Side-chain recognition between a nanobody and a YokE-like PH domain

The surface covered by this nanobody is made of several β-strands and their neighbouring loops on a YokE-like PH domain-containing protein from Enterococcus. Lysines and glutamines line the strands, one strand runs through glycines into a loop bearing valines and an asparagine, and a separate loop presents a methionine.

Target sequence: MKWIVKKDDLESYRAKFHGKLAGYAEEAKMIALPTPKYFIVVVDEEKIHLIQLDLQFHEKGMQTIMIHEITKLQLGGVVNKKVQIQTPSTTVKLMIKPLAIGIKEEQKALIDRFTRMSR

Starting nanobody sequence: DVQLVESGGGLVQAGGSLRLSCAASGFTFDILESYWGRQAPGKGREWVSGIDDVTGDTAYASSVKGRFTISRDNAKNTLYLQMNNLKPEDTALYYCAKEVFRGGDTYDYWGQGTQVTVSS

Modelled complex:
Amino acid sequence: MKWIVKKDDLESYRAKFHGKLAGYAEEAKMIALPTPKYFIVVVDEEKIHLIQLDLQFHEKGMQTIMIHEITKLQLGGVVNKKVQIQTPSTTVKLMIKPLAIGIKEEQKALIDRFTRMSR
Amino acid sequence: DVQLVESGGGLVQAGGSLRLSCAASGFTFDILESYWGRQAPGKGREWVSGIDDVTGDTAYASSVKGRFTISRDNAKNTLYLQMNNLKPEDTALYYCAKEVFRGGDTYDYWGQGTQVTVSS
Repeated sequence: MKWIVKKDDLESYRAKFHGKLAGYAEEAKMIALPTPKYFIVVVDEEKIHLIQLDLQFHEKGMQTIMIHEITKLQLGGVVNKKVQIQTPSTTVKLMIKPLAIGIKEEQKALIDRFTRMSR
Repeated sequence: DVQLVESGGGLVQAGGSLRLSCAASGFTFDILESYWGRQAPGKGREWVSGIDDVTGDTAYASSVKGRFTISRDNAKNTLYLQMNNLKPEDTALYYCAKEVFRGGDTYDYWGQGTQVTVSS
């Protein structure tokens, strides 16, 4: 099944959550099953919102990470960007595809934002 | 005991082909990406091509796109680089590498490399 997140979808969520930028990510998994979780990611100066979607583009839930609580943020990969975000209470592993059709600029902005946070 | 061993380099005329192999062993970590890099005499290291170990997605440096193909054989734990239509500027020490997560940090492991020399 082919996932297509559009630029308008990202802008709608960015505006709804008053974010600086929005992008698309998947749960980074080392095992093919079950299918990975899918997210719209909205970032501002204080928070990262992970809005989980199902295959029909309906919201299944949301997780908010306070940036000041992040103890470690690391990036890896060139083909697809892997991001690991650690807080005292949780660890989140994301995969961001920089060449996602129709949203390459948004993906680059999201990757650049996480890169600056890892410094 | 982690090990990456490259083979398949050599001397070849321009327009020719080579297939590089990279045998991997000892990895007990999450592998993020396997890739080929190269270093030409007097130049810095250049990323050539990679494969995402989770999705299988591939990418290439613009200088080699359309000429080189990365692939892997998971049963043999081996990474390949098929190099076609070689040019003198492809002359370099070619090395394979694996980027991993270990204990919450990223690390790169790489081999010693195999020399590719392309004569004009």

Every structure and binding outcome described here was computed, and none was measured. Residues are numbered sequentially along each chain, not by an antibody scheme. Each trial made one substitution in the running best, initially the starting design, and was judged against it.

The first trial, D52I, changed a CDR2 aspartate that lay against target V79, hydrogen-bonded to target N80 and formed a salt bridge with target K82. The variant was predicted to bind more weakly. It could not be placed reliably on the target, so its contacts are unknown, but isoleucine can supply neither polar interaction, which probably accounts for the loss.

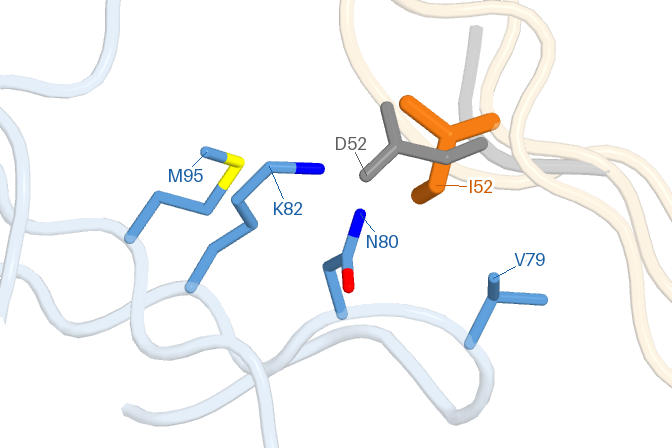
D52I is laid onto the earlier design's pose near target V79, N80 and K82, with the old side chain gray, the new one orange and target residues blue. In every panel, a dashed line is a polar contact in that particular model; only those that persist from model to model count as bonds in the text.

In CDR3, T106K replaced a threonine whose backbone hydrogen-bonded to target Q74. Computed binding went up, and the substitution was carried forward. The lysine rested against target L75, while binder D30 gained a salt bridge with target K93. The long hydrocarbon stem of lysine may have reached surface that threonine could not.

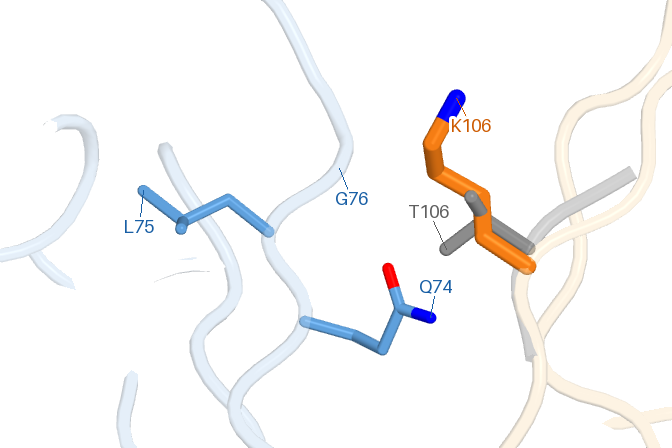
T106K is shown with target Q74, L75 and G76.

F101Y added a hydroxyl to a CDR3 ring that lay against target Q74 and Q84. Predicted binding was essentially unchanged, and phenylalanine stayed. The tyrosine met target M30 instead, and binder L32 lost contact with target G76, suggesting an exchange of contacts with no net gain.

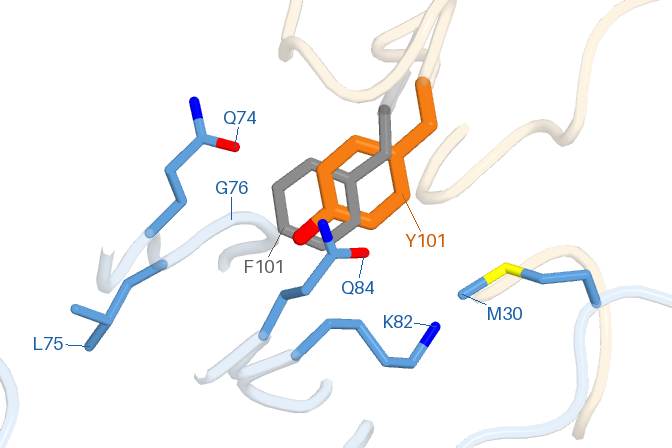
F101Y is shown with target M30, Q74, G76 and Q84.

The next trial, L32E, altered a CDR1 leucine that touched target G76 and K82 and made a backbone hydrogen bond to the latter. This substitution was predicted to weaken binding. The glutamate only grazed K82, and binder T55 lost contact with target M95. Nonpolar packing apparently mattered more here than an opposite charge near the lysine.

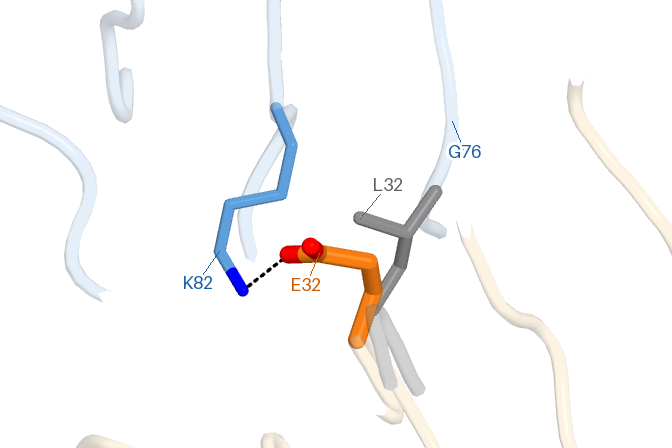
L32E is shown with target G76 and K82.

F101R put arginine in place of the ring resting on target Q74 and Q84. Computed binding went down sharply, and no dependable pose emerged. Losing the aromatic ring while bringing a positive charge toward the target's lysines is a plausible cause.

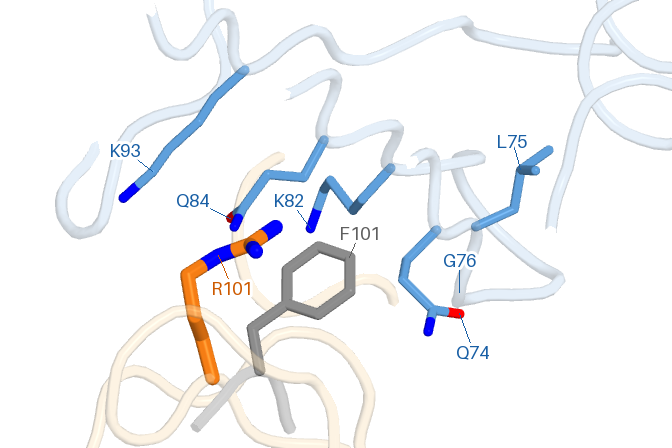
F101R is laid onto the earlier design's pose near target Q74, K82, Q84 and K93.

In CDR2, V54E replaced a valine that sat against target M30, I31 and A32. The variant was predicted to bind about as well as the running best and was not kept. The glutamate touched target K29, hydrogen-bonded to its backbone and formed a salt bridge with target K82. Meanwhile, the salt bridge from binder D30 to target K93 and the backbone hydrogen bond from binder L32 to target K82 disappeared, so gains and losses may have cancelled.

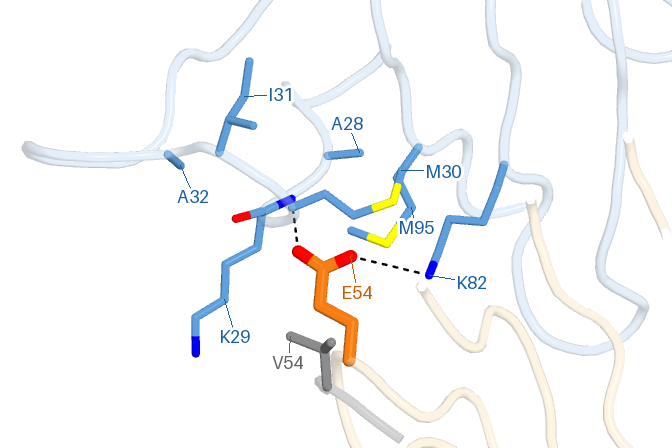
V54E is shown with target K29, M30, I31, A32 and K82.

F101W enlarged the CDR3 ring that contacted target Q74 and Q84. This variant was predicted to bind more tightly and became the running best. Tryptophan kept both contacts and also reached target K82, while binder K106 gained contact with target G76. The broader indole probably covered more of the strand surface, which tyrosine's added hydroxyl had not achieved.

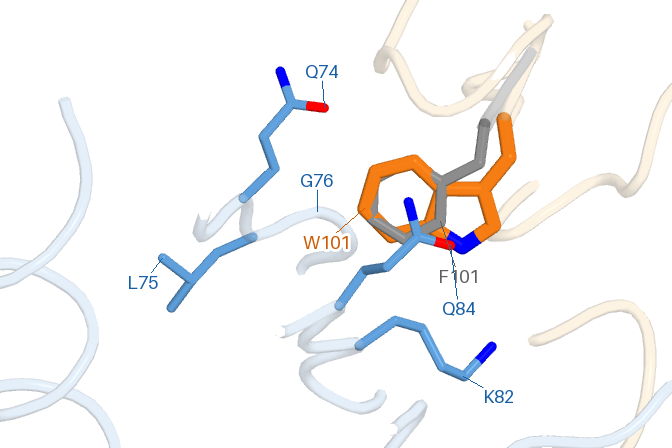
F101W is shown with target Q74, G76, K82 and Q84.

E33D shortened a CDR1 glutamate that lay along target G77, V78 and V79 and hydrogen-bonded to the backbone of both valines. Predicted binding was reduced. Aspartate still touched G77 and V78 and gained a salt bridge with target K82, but the backbone hydrogen bonds were gone, and binder Y35 replaced binder W47 against V78. The carboxylate seems to have needed the full reach of glutamate to engage the loop backbone.

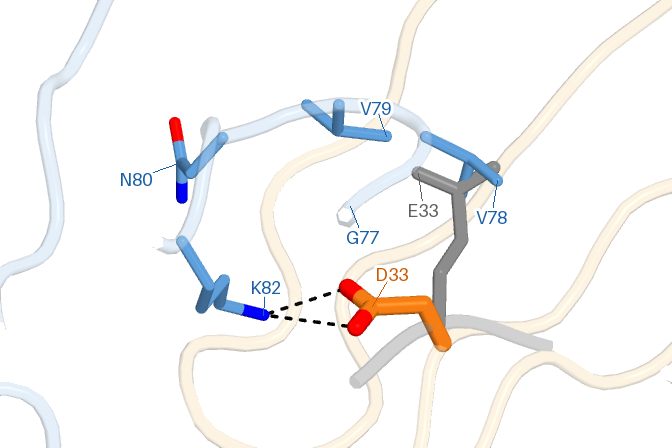
E33D is shown with target G77, V78, V79 and K82.

K106S trimmed the CDR3 lysine that now lay against target L75 and G76. The variant was predicted to bind worse. Serine made only slight contact with L75, and binder W101 traded target Q74 for target K93. Together with the earlier threonine, this suggests that a short side chain leaves useful surface uncovered here.

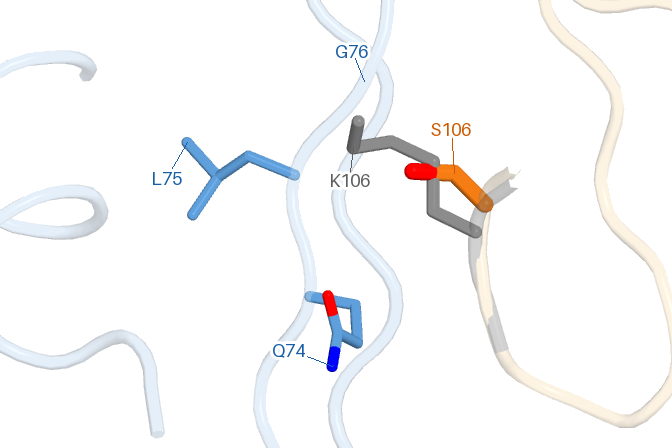
K106S is shown with target Q74, L75 and G76.

D57N converted a CDR2 aspartate, hydrogen-bonded to target N80, into its neutral amide. Computed binding went down steeply. Asparagine merely brushed target V79 and N80, while binder E33 lost its packing against V79 and binder V54 drew away from target I31. Since the two side chains are similar in size, the likely difference was the carboxylate, a stronger hydrogen-bond acceptor that also complements a lysine-rich surface.

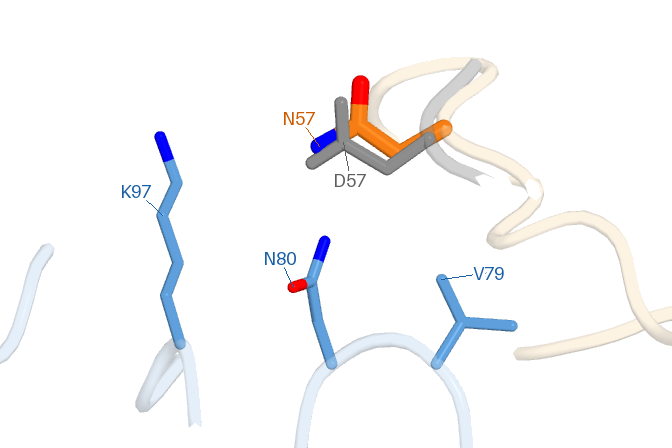
D57N is shown with target V79, N80 and K97.

L32I moved the branch point of the CDR1 leucine that touched target G76 and K82. Predicted binding was improved, and isoleucine joined K106 and W101 in the running best. It touched the same residues and kept the backbone hydrogen bond to K82, so the contacts do not explain the gain.

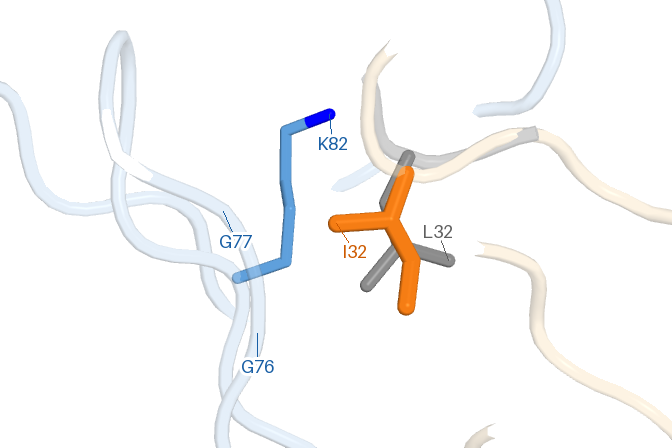
L32I is shown with target G76, G77 and K82.

D52M placed methionine where the CDR2 aspartate hydrogen-bonded to target N80 and paired with target K82. The variant was predicted to bind much more weakly, and its placement was uncertain. A flexible nonpolar chain had now fared poorly, as had a branched one, which points to the missing carboxylate as the common cause.

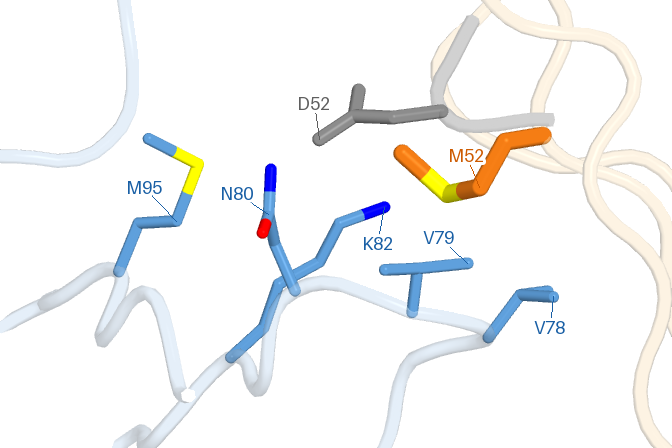
D52M is shown with target V79, N80, K82 and M95.

Also in CDR2, A59F enlarged an alanine that touched target V79. This was predicted to weaken binding greatly. Phenylalanine still met V79, binder V54 gained contact with target K82, and the backbone of binder G104 hydrogen-bonded to target Q84. However, binder I32 lost its backbone hydrogen bond to K82, and binder E33 lost both its contact with target G77 and its hydrogen bond to the V79 backbone. The bulky ring probably shifted the nanobody enough to unseat CDR1.

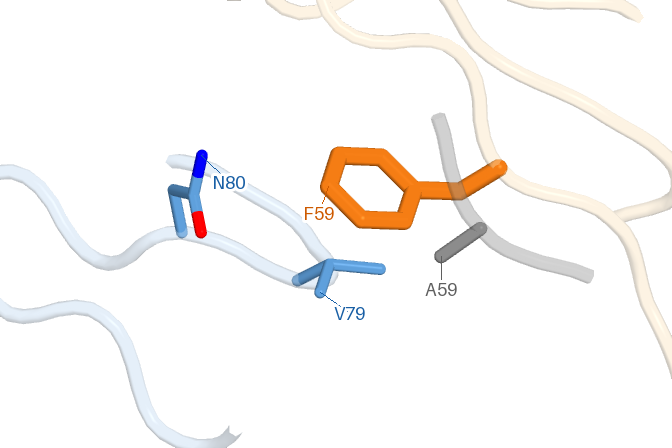
A59F is shown with target V79 and N80.

E33Q neutralized the CDR1 glutamate that hydrogen-bonded to the backbone of target V78 and V79. Predicted binding was greatly reduced, and the complex had no reliable arrangement. Glutamine retains the length but turns one acceptor oxygen into a donor group. Taken with the aspartate variant, this implies that both charge and reach mattered.

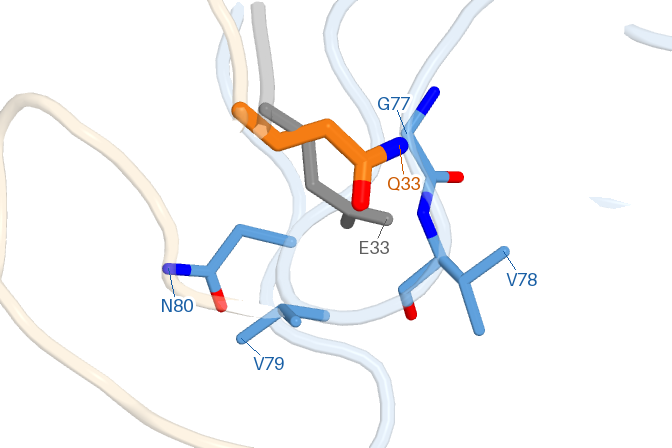
E33Q is laid onto the earlier design's pose near target G77, V78, V79 and N80.

E99Q made the same chemical change in CDR3, where the glutamate touched target G76 and hydrogen-bonded to the backbone of target G77. Computed binding stayed about level, and glutamate was retained. Glutamine preserved the bond to G77, although the G76 contact and a backbone hydrogen bond from binder K106 to target Q74 were lost. A neutral hydrogen-bonding partner appeared sufficient here.

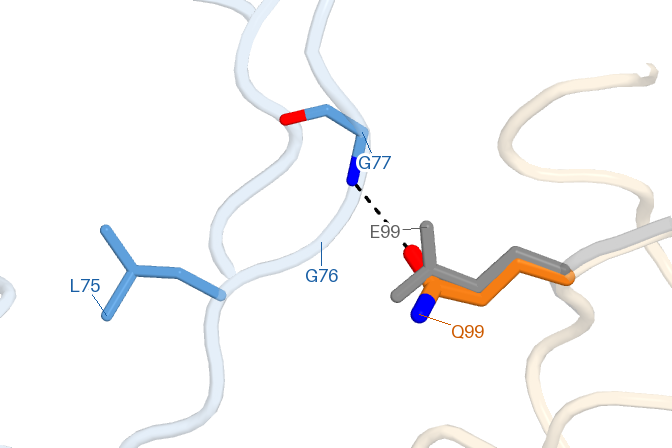
E99Q is shown with target L75, G76 and G77.

G104M gave a side chain to a CDR3 glycine that only skimmed target K72, Q74, Q84 and Q86. Predicted binding was about the same, so glycine stayed. Methionine settled against K72, Q84 and Q86, but contact with these flexible polar side chains may have been worth too little to repay the cost of ordering them.

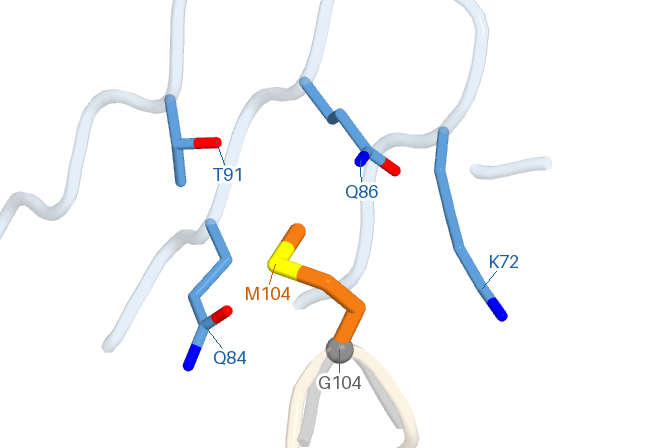
G104M is shown with target K72, Q84 and Q86.

R102D reversed the charge of a CDR3 arginine that had no persistent contact with the target. Computed binding hardly moved, and the substitution was not kept. Aspartate likewise found no lasting partner, presumably because the position lay too far from the target for its charge to matter.

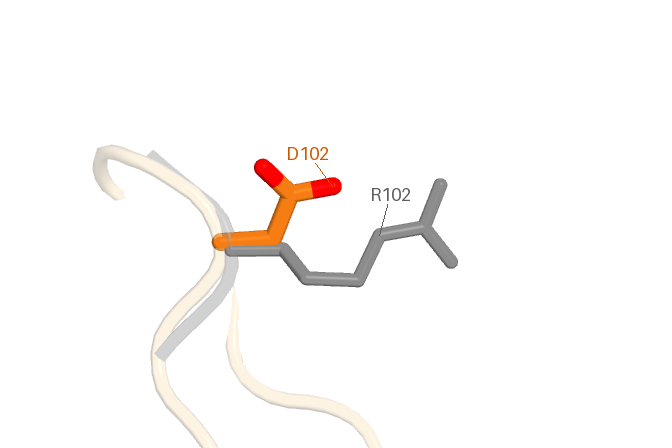
R102D is shown with no target residue close enough to be drawn.

The best design overall carried L32I+F101W+T106K. It was predicted to bind far more tightly than the starting nanobody, and its interface was modelled with confidence.

Final nanobody sequence: DVQLVESGGGLVQAGGSLRLSCAASGFTFDIIESYWGRQAPGKGREWVSGIDDVTGDTAYASSVKGRFTISRDNAKNTLYLQMNNLKPEDTALYYCAKEVWRGGDKYDYWGQGTQVTVSS

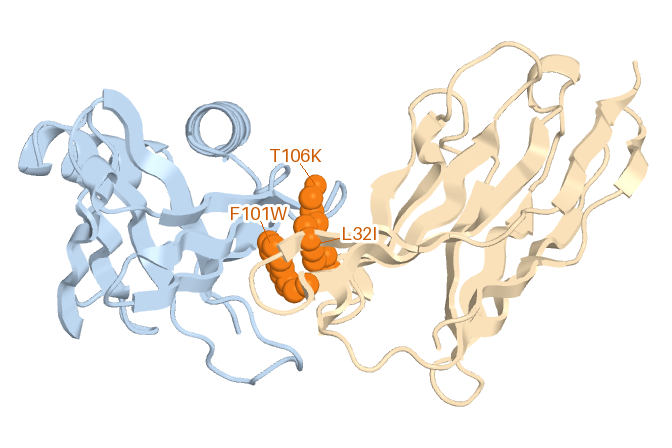
The whole final complex is shown with the target pale blue, the binder pale orange and the side chains that differ from the start as orange spheres.

The predictions favored a binder that held the target segment from G76 to K82 with precisely placed carboxylates. Binder position 33 called for glutamate to reach the backbone of target V78 and V79, and binder positions 52 and 57 for aspartates to engage target N80, with D52 also pairing with target K82. Around this polar core, the preferred binder residues were isoleucine at 32 against target G76 and K82, tryptophan at 101 across target Q74, K82 and Q84, the long lysine at 106 beside target L75, and the small alanine at 59 against target V79.

The changes to avoid in the binder, by the same predictions, were removing the charge at 33, 52 or 57, shortening 33 or 106, placing glutamate at 32 or arginine at 101, and crowding 59 with a large ring. Binder positions 54, 99, 102 and 104 tolerated the substitutions tried, and an added salt bridge or extra contact did not by itself improve computed binding.